The antibody Fv covered a surface of a heavy-metal-associated domain-containing protein from Pseudomonadota where a helix lies beside the exposed edge of a β-sheet. Nothing here was measured: all structures and outcomes were computed.

Target sequence: MLFDVIGLADHAAANAVAHAVEALDPQARITVDLDRGRLLTEGLFGEAQVIQALRSAGYACSVAPEHPAGSTCCGSCG

Starting antibody: VH: EVQLLESGGGLVQPGGSLRLSCAASGFTFSYYSMSWVRQAPGKGLEWVSSIRQFSGNTYYADSVKGRFTISRDNSKNTLYLQMNSLRAEDTAVYYCARDLGGGIFVYGDEPVWGQGTTVTVSS VL: QAVLTQPASLSASPGASASLTCTLRSGISVSGYHIYWYQQKPGSPPQYLLRYYSDSFKQQGSGVPSRFSGSKDASANAGILLISGLQSEDEADYYCMISDRSRVVFGGGTKLTVL

Folding the sequences together gives this model.
């Protein structure tokens, strides 16, 4: 499962987001991309549970598309 | 700059105990999961245990469950492995590692390994 | 059946390419995992090379030459480490690794010989 997470920009945010996901499943796999503000996670939960857990922790989020369609920005905009 | 330095290895008899330490520097220790991995002479890598940042959740390989205890002291930037009821098959080089898995993976961070400390269990 | 299977040895010539495989056991799909690769030389700790989940979600280790690359072969249920332009210093043991529900699993390792 891949999510866009607003404010996921430093290690403190990464740990807060991870803590919220770990509350759903202590054995969850958690990968954070700070450059894009994305969460990749797998565990015993659904997308809605993850969204609710992140929002309860103060992070606006949505399910991210796995395929970036029609991008006109080069991959090195940052 | 990121460094992991293991200590506490040595020769011990079967049934004995040993405590390994791993001193961390060059990064914010509390932000990272930590692991122990061992390698018996002439053998491959075997994961032993991991401890997550914040929650402190611990995970163990079946071969060590109930005998080994992983812990961390974030105020001292130190990871520990308490090894009890040691057996000959526990003879290995023990590596401390950051970010191997079983924790948070931050894109742009990478796994880091220590130099290892040798444990020999021999009668 | 082992969770990760690697061939015990592989030989290739200087300047050629080597393709090292890491096959996941039946019931576990390679598509759901980051595949990590480590190089280990005698008397030294393992060194992180790279990880691969997808072309959009991969990482090269610091200082690792671009001739090392990762991929997946979905039909073989395997992670792949490709080493192109082989050099004598690439002679080493190579381990793959995955994390499954906070467990860490290593493959048995492949000894690469550069002849």
């Amino acid at each position: 499962m891949l999510f866009d997470v607003i404010g996921l920009a430093d290690h403190a945010a990464a740990n807060a987001v991870a803590h919220a996901v770990e509350a759903l499943d202590p054995q969850a796999r958690i990968t954070v991309d700070l450059d894009r503000g994305r969460l990749l996670t797998e565990g015993l939960f659904g997308e809605a549970q993850v969204i609710q857990a992140l929002r309860s922790a103060g992070y606006a989020c949505s399910v991210a598309p796995e395929h970036p369609a029609g991008s006109t920005c080069c991959g090195s905009c940052g | 700059e990121v460094q992991l330095l293991e200590s506490g290895g040595g020769l011990v008899q079967p049934g004995g105990s040993l405590r390994l330490s791993c001193a961390a520097s060059g990064f914010t220790f509390s932000y990272y999961s930590m692991s122990w991995v061992r390698q018996a002479p002439g053998k491959g890598l075997e994961w032993v245990s991991s401890i997550r940042q914040f929650s402190g959740n611990t995970y163990y390989a079946d071969s060590v469950k109930g005998r080994f205890t992983i812990s961390r002291d974030n105020s001292k930037n130190t990871l520990y492995l308490q090894m009890n009821s040691l057996r000959a098959e526990d003879t290995a080089v023990y590596y401390c590692a950051r970010d191997l898995g079983g924790g948070i993976f931050v894109y742009g961070d990478e796994p880091v390994w220590g130099q290892g400390t040798t444990v020999t269990v021999s009668s | 059946q082992a969770v990760l299977t690697q061939p015990a040895s592989l030989s290739a010539s200087p300047g050629a390419s080597a393709s090292l495989t890491c096959t996941l056991r039946s019931g576990i799909s390679v598509s759901g995992y980051h595949i990590y690769w480590y190089q280990q030389k005698p008397g030294s700790p393992p060194q992180y090379l790279l990880r691969y989940y997808s072309d959009s979600f991969k990482q090269q280790g610091s200082g690792v030459p671009s001739r090392f690359s990762g991929s997946k072969d979905a039909s073989a249920n395997a992670g792949i480490l490709l080493i192109s332009g082989l050099q004598s210093e690439d002679e080493a043991d190579y381990y793959c690794m995955i994390s499954d529900r906070s467990r860490v699993v290593f493959g048995g390792g492949t000894k690469l010989t550069v002849l």

Residues are numbered sequentially along each chain, not by an antibody convention. Initially, heavy-chain CDR-H3 paired its backbone with the target strand at I30 and V32, while other heavy-chain contacts reached H11 and E22 on the target helix. The light chain lay over target R29, T31 and L40.

## Mutant 1

The heavy chain changed Y to T at position 31, and the light chain F to N at position 57. The tyrosine had rested on target H11, the phenylalanine on T31 and L40. This mutant was predicted to bind worse than the start. It could not be placed reliably, so lost aromatic packing is only a possible cause.

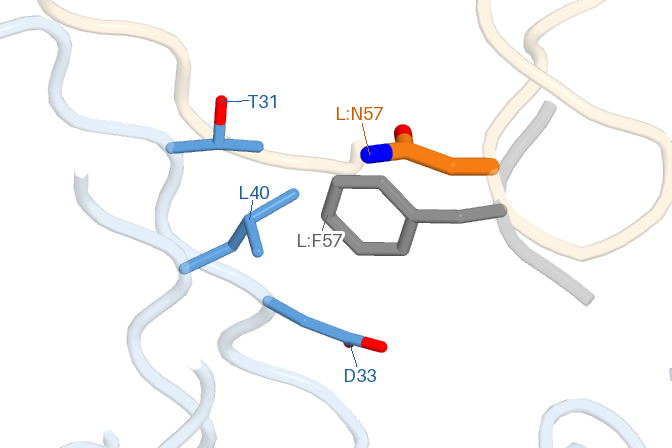
Light-chain F to N at position 57, with the old side chain gray, the new orange, and target T31, D33 and L40 blue. These views use one predicted model apiece and draw its polar contacts as dashes; only those that persist from model to model count as bonds in the text.

## Mutant 2

Heavy-chain Y to R at position 31 and light-chain Y to H at position 53 replaced rings lying against target H11 and L40, respectively. Predicted binding was essentially unchanged. Both replacements kept those contacts, suggesting that neither site strictly required tyrosine.

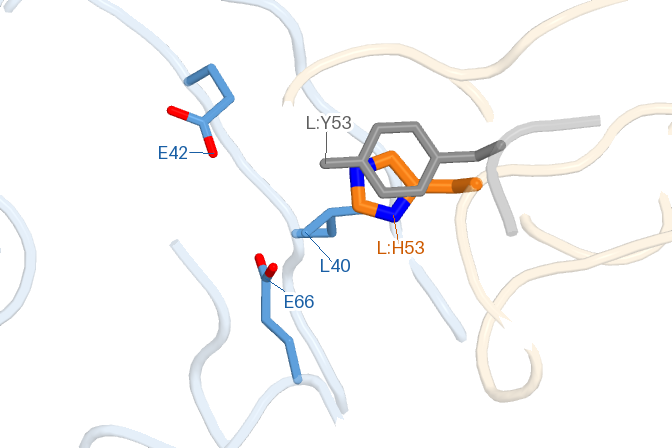
Light-chain Y to H at position 53, with target L40, E42 and E66.

## Mutant 3

Heavy-chain I to T at position 104 altered a residue nestled against target N15, A18 and I30; light-chain S to R at position 102 altered one grazing Q27. The pair was expected to hurt. No dependable pose emerged, though threonine may be too small and polar for that largely hydrophobic site.

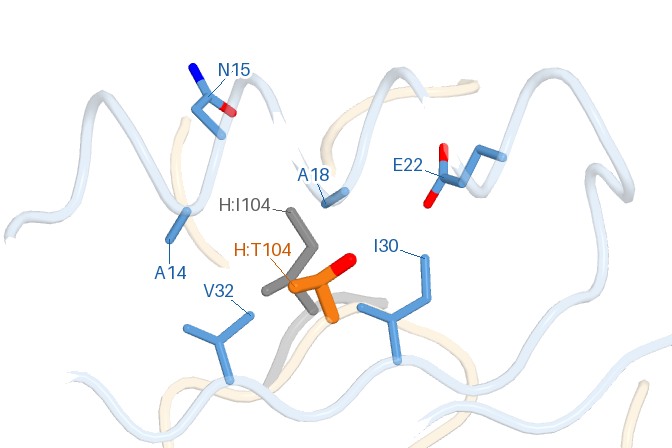
Heavy-chain I to T at position 104, with target N15, A18 and I30.

## Mutant 4

Heavy-chain R to E at position 52 came with light-chain H to Y at position 34. The arginine had formed a salt bridge with target E22, and the histidine a hydrogen bond with T31. By the model, this mutant was far less likely to bind. Repulsion from target E22 is plausible, but the geometry was uncertain and the tyrosine may have contributed.

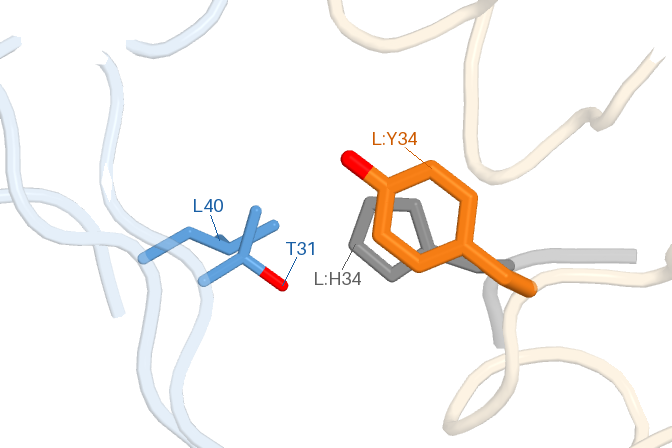
Light-chain H to Y at position 34, with target T31 and L40.

## Mutant 5

The heavy chain changed I to L at position 104, against target N15, A18 and I30, and G to Q at position 108, which had no stable contact. Predicted to bind better, this mutant became the running best. Leucine kept the same partners, while glutamine lay along target D33 to D35, hydrogen-bonding to D33 and the L34 backbone. That added reach probably helped, although the mutations were not separated here.

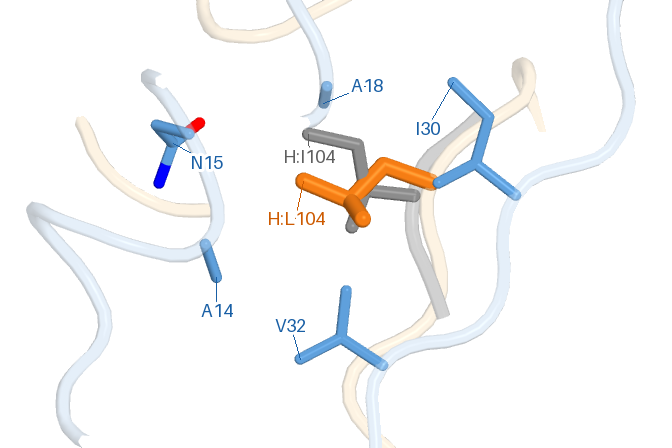
Heavy-chain I to L at position 104, with target N15, A18 and I30.

## Mutant 6

Heavy-chain F to I at position 105 accompanied V to I at position 106. The former residue had paired with the backbone of target I30 and V32; the latter had touched H11 and L34. Binding was predicted to improve greatly, and both mutations were carried forward. Heavy-chain I105 kept the pairing and rested on target T31, while I106 additionally reached A14. The strand preference of a β-branched residue at 105 and fuller packing at 106 may both have contributed.

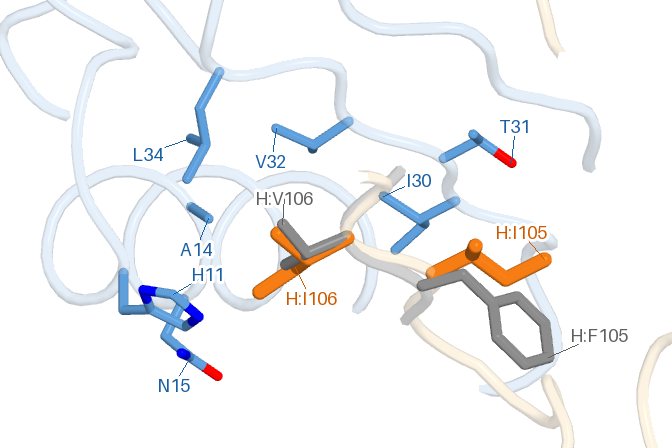
Heavy-chain F to I at position 105 and V to I at position 106, with target H11, A14, T31 and L34.

## Mutant 7

Heavy-chain R to H at position 52 was paired with light-chain H to L at position 34. In the running best, the arginine bonded to the backbone of target P26 and the histidine touched T31. The mutations were predicted to impair binding. Leucine met target T31 and L40, but heavy-chain H52 found no lasting partner, perhaps because it was too short.

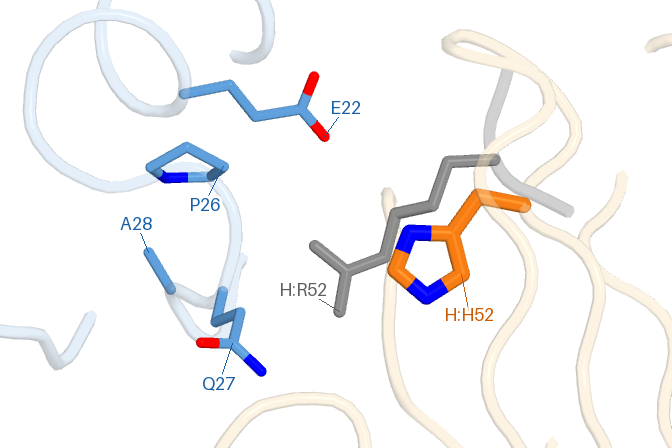
Heavy-chain R to H at position 52, with target E22 and P26.

## Mutant 8

The heavy chain changed L to G at position 100, which had no regular target partner, and Q to G at position 108, which hydrogen-bonded to target D33, L34 and D35. The model made this mutant less likely to bind. Neither glycine held a contact. The lost bonds are a likely cause, possibly compounded by a more flexible CDR-H3.

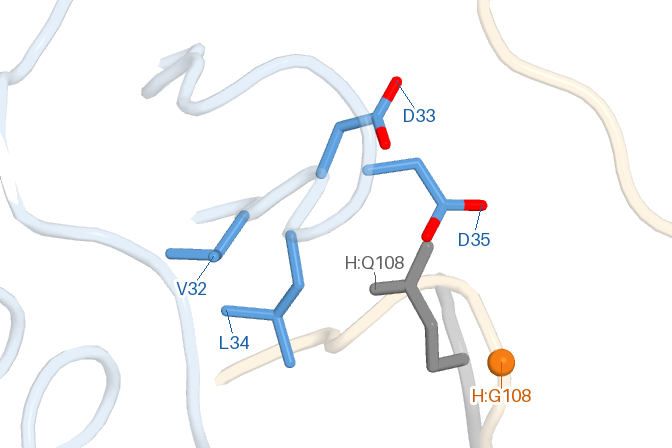
Heavy-chain Q to G at position 108, with target D33, L34 and D35.

## Mutant 9

Heavy-chain I to R at position 106 replaced a residue seated on target H11, A14 and L34; light-chain D to W at position 100 replaced one brushing R29. The mutant was predicted to bind far worse. Arginine retained only target H11, and tryptophan made no consistent contact. A long, charged side chain probably suited the nonpolar patch poorly, though either mutation could have done harm.

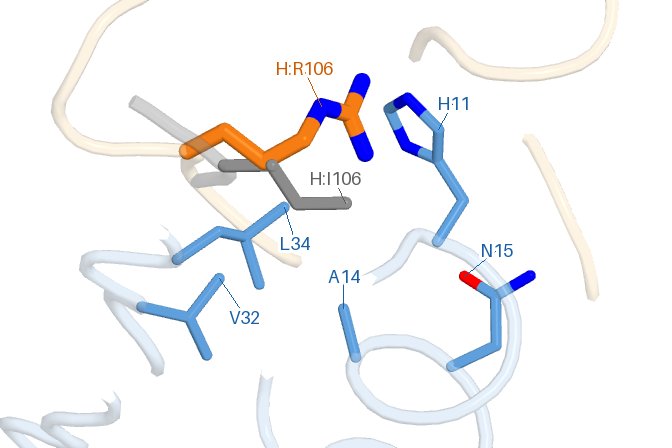
Heavy-chain I to R at position 106, with target H11, A14 and L34.

## Mutant 10

Heavy-chain Q to N at position 53 joined light-chain F to N at position 57. The glutamine had skimmed target N15 and E22, while the ring covered L2, T31 and L40. Together they were expected to hurt. Heavy-chain N53 gained a hydrogen bond to target N15, but light-chain N57 scarcely reached L40, suggesting that lost hydrophobic cover outweighed the new bond.

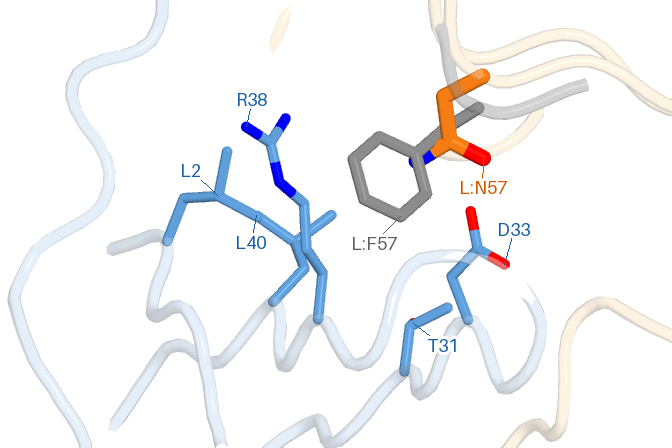
Light-chain F to N at position 57, with target L2, T31 and L40.

## Mutant 11

Heavy-chain I to F at position 105 and light-chain F to I at position 57 altered two neighbours of target T31, the second also touching L2 and L40. Predicted binding worsened. Heavy-chain F105 preserved the backbone pairing and packing, whereas light-chain I57 only grazed target L40. Thinner cover of the sheet or lost β-branching at 105 could account for this.

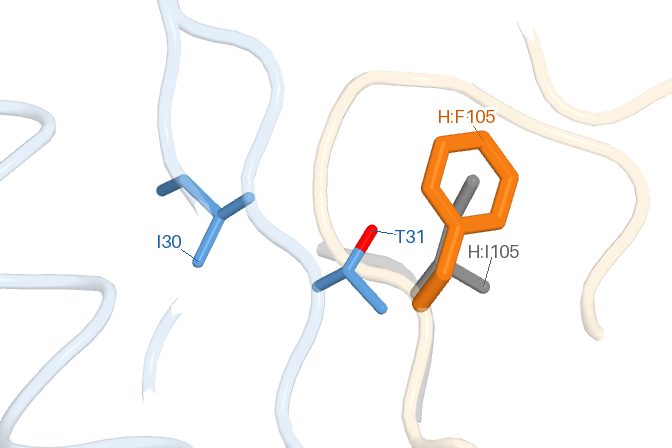
Heavy-chain I to F at position 105, with target I30 and T31.

## Mutant 12

The sole mutation was heavy-chain Y to E at position 107, where tyrosine had leaned on target T31 and paired with the V32 backbone. More likely to bind by the model, this mutant became the running best. Glutamate kept both interactions and also touched target D33. An acid approaching another acid does not readily explain the gain.

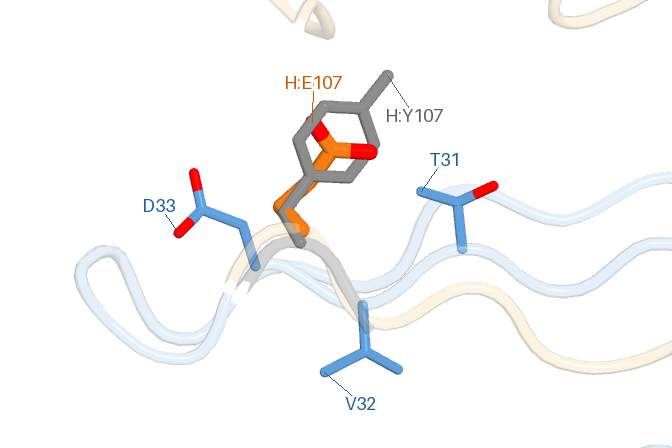
Heavy-chain Y to E at position 107, with target T31, V32 and D33.

## Mutant 13

Heavy-chain Q to G at position 108, now made alone, removed the side chain bonded to target D33, D35 and the L34 backbone. It was predicted to impair binding severely. Glycine made no persistent contact, supporting the inference that glutamine's amide anchored CDR-H3 to this target loop.

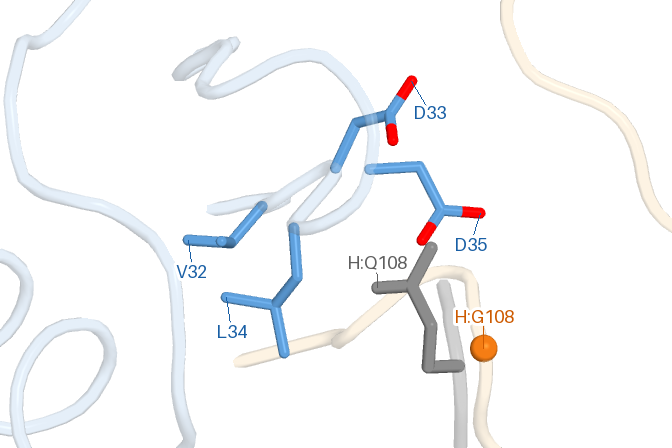
Heavy-chain Q to G at position 108, with target V32 through D35.

## Mutant 14

Heavy-chain Y to L at position 32 replaced a residue that both touched and hydrogen-bonded to target H11. The mutation was expected neither to help nor to hurt. Leucine hardly reached that histidine, so the tyrosine's bond appeared dispensable.

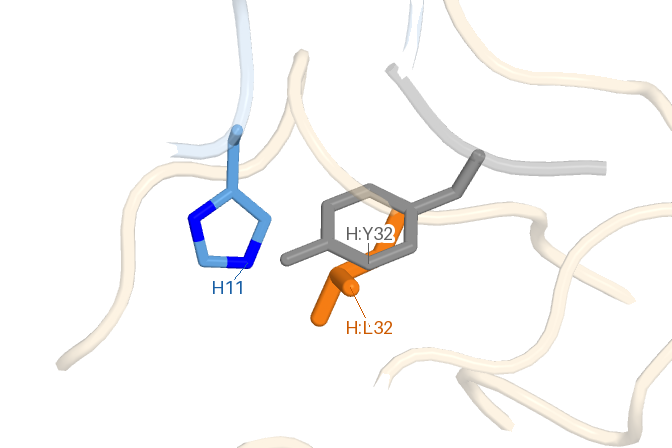
Heavy-chain Y to L at position 32, with target H11.

## Mutant 15

Heavy-chain Y to L at position 32, beside target H11, was combined with R to K at position 52, the salt-bridge partner of target E22. The mutant was predicted to bind about as well as the running best. Leucine again made only glancing contact, and lysine kept the bridge, suggesting that either long cation served.

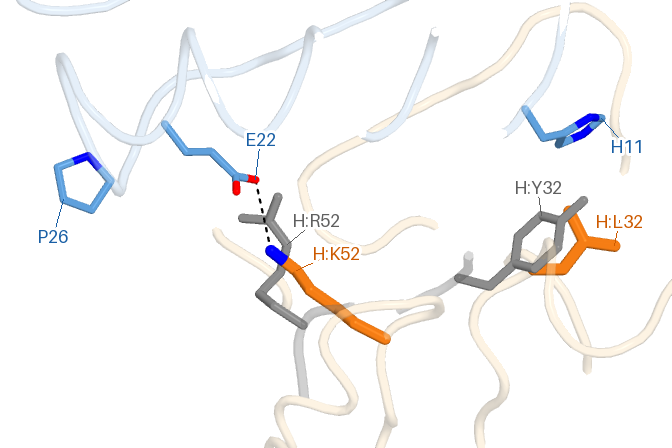
Heavy-chain R to K at position 52 and Y to L at position 32, with target H11, E22 and P26.

## Mutant 16

Heavy-chain Q to S at position 53, at the fringe of target N15, accompanied light-chain F to V at position 57, over target L2, T31 and L40. Predicted binding held steady. Serine stayed marginal, and valine rested on target L40 alone. The ring was apparently not essential while that contact survived.

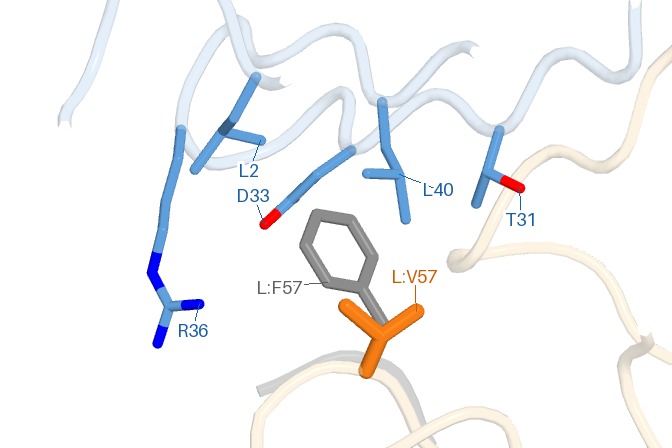
Light-chain F to V at position 57, with target L2, T31 and L40.

## Mutant 17

The heavy chain changed G to V at position 103 and E to V at position 107. Their backbones had paired with target I30 and V32, respectively, and the glutamate had touched T31 and D33. By the model, binding was about as likely as before. Both pairings persisted, with V103 against target E22 and I30, and V107 against D33. Unless the effects cancelled, position 107 did not need a charge.

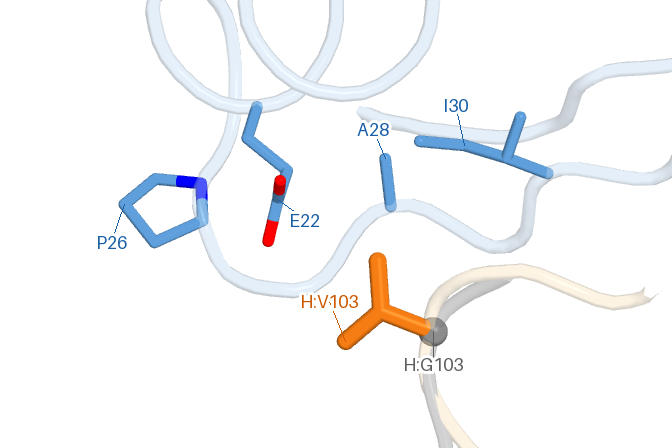
Heavy-chain G to V at position 103, with target E22 and I30.

## Mutant 18

Heavy-chain F to Q at position 54 changed a residue with no sustained target contact. It was predicted to make little difference. Glutamine settled against target N15, a contact that seemingly added little.

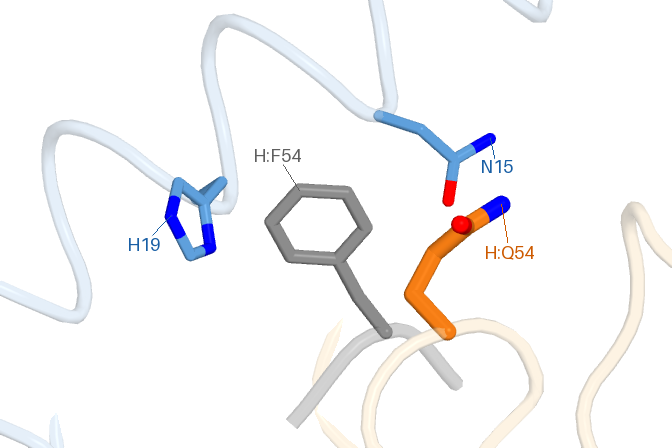
Heavy-chain F to Q at position 54, with target N15 and H19.

## What the target asked of a binder

The best design overall was mutant 12, predicted to bind far better than the start. It carried heavy-chain L104, I105, I106, E107 and Q108, all in CDR-H3.

Final antibody: VH: EVQLLESGGGLVQPGGSLRLSCAASGFTFSYYSMSWVRQAPGKGLEWVSSIRQFSGNTYYADSVKGRFTISRDNSKNTLYLQMNSLRAEDTAVYYCARDLGGGLIIEQDEPVWGQGTTVTVSS VL: QAVLTQPASLSASPGASASLTCTLRSGISVSGYHIYWYQQKPGSPPQYLLRYYSDSFKQQGSGVPSRFSGSKDASANAGILLISGLQSEDEADYYCMISDRSRVVFGGGTKLTVL

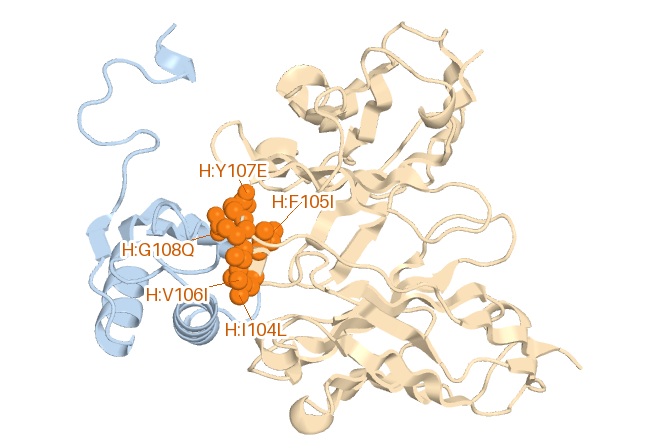
The final complex, with the target pale blue, the antibody pale orange and side chains differing from the start as orange spheres.

The predictions favored a CDR-H3 that extended the target's sheet, pairing heavy-chain positions 103, 105 and 107 with target I30 and V32. They favored aliphatic side chains along this stretch: leucine at 104 against target A18 and I30, isoleucine at 105 over T31, and isoleucine at 106 against A14 and L34. Single mutations gave the clearest support to glutamine at 108, bonding to the target loop, and to glutamate over tyrosine at 107.

Around this core, the model preferred a long cation at heavy-chain 52 near target E22, and a hydrophobic residue at light-chain 57 that reached target L40. Heavy-chain 32 and 54 tolerated change. The predictions argued against glycine at heavy-chain 108 and, less certainly because the mutations came in pairs, against polar or charged residues at heavy-chain 104 and 106, glutamate or histidine at heavy-chain 52, and asparagine at light-chain 57.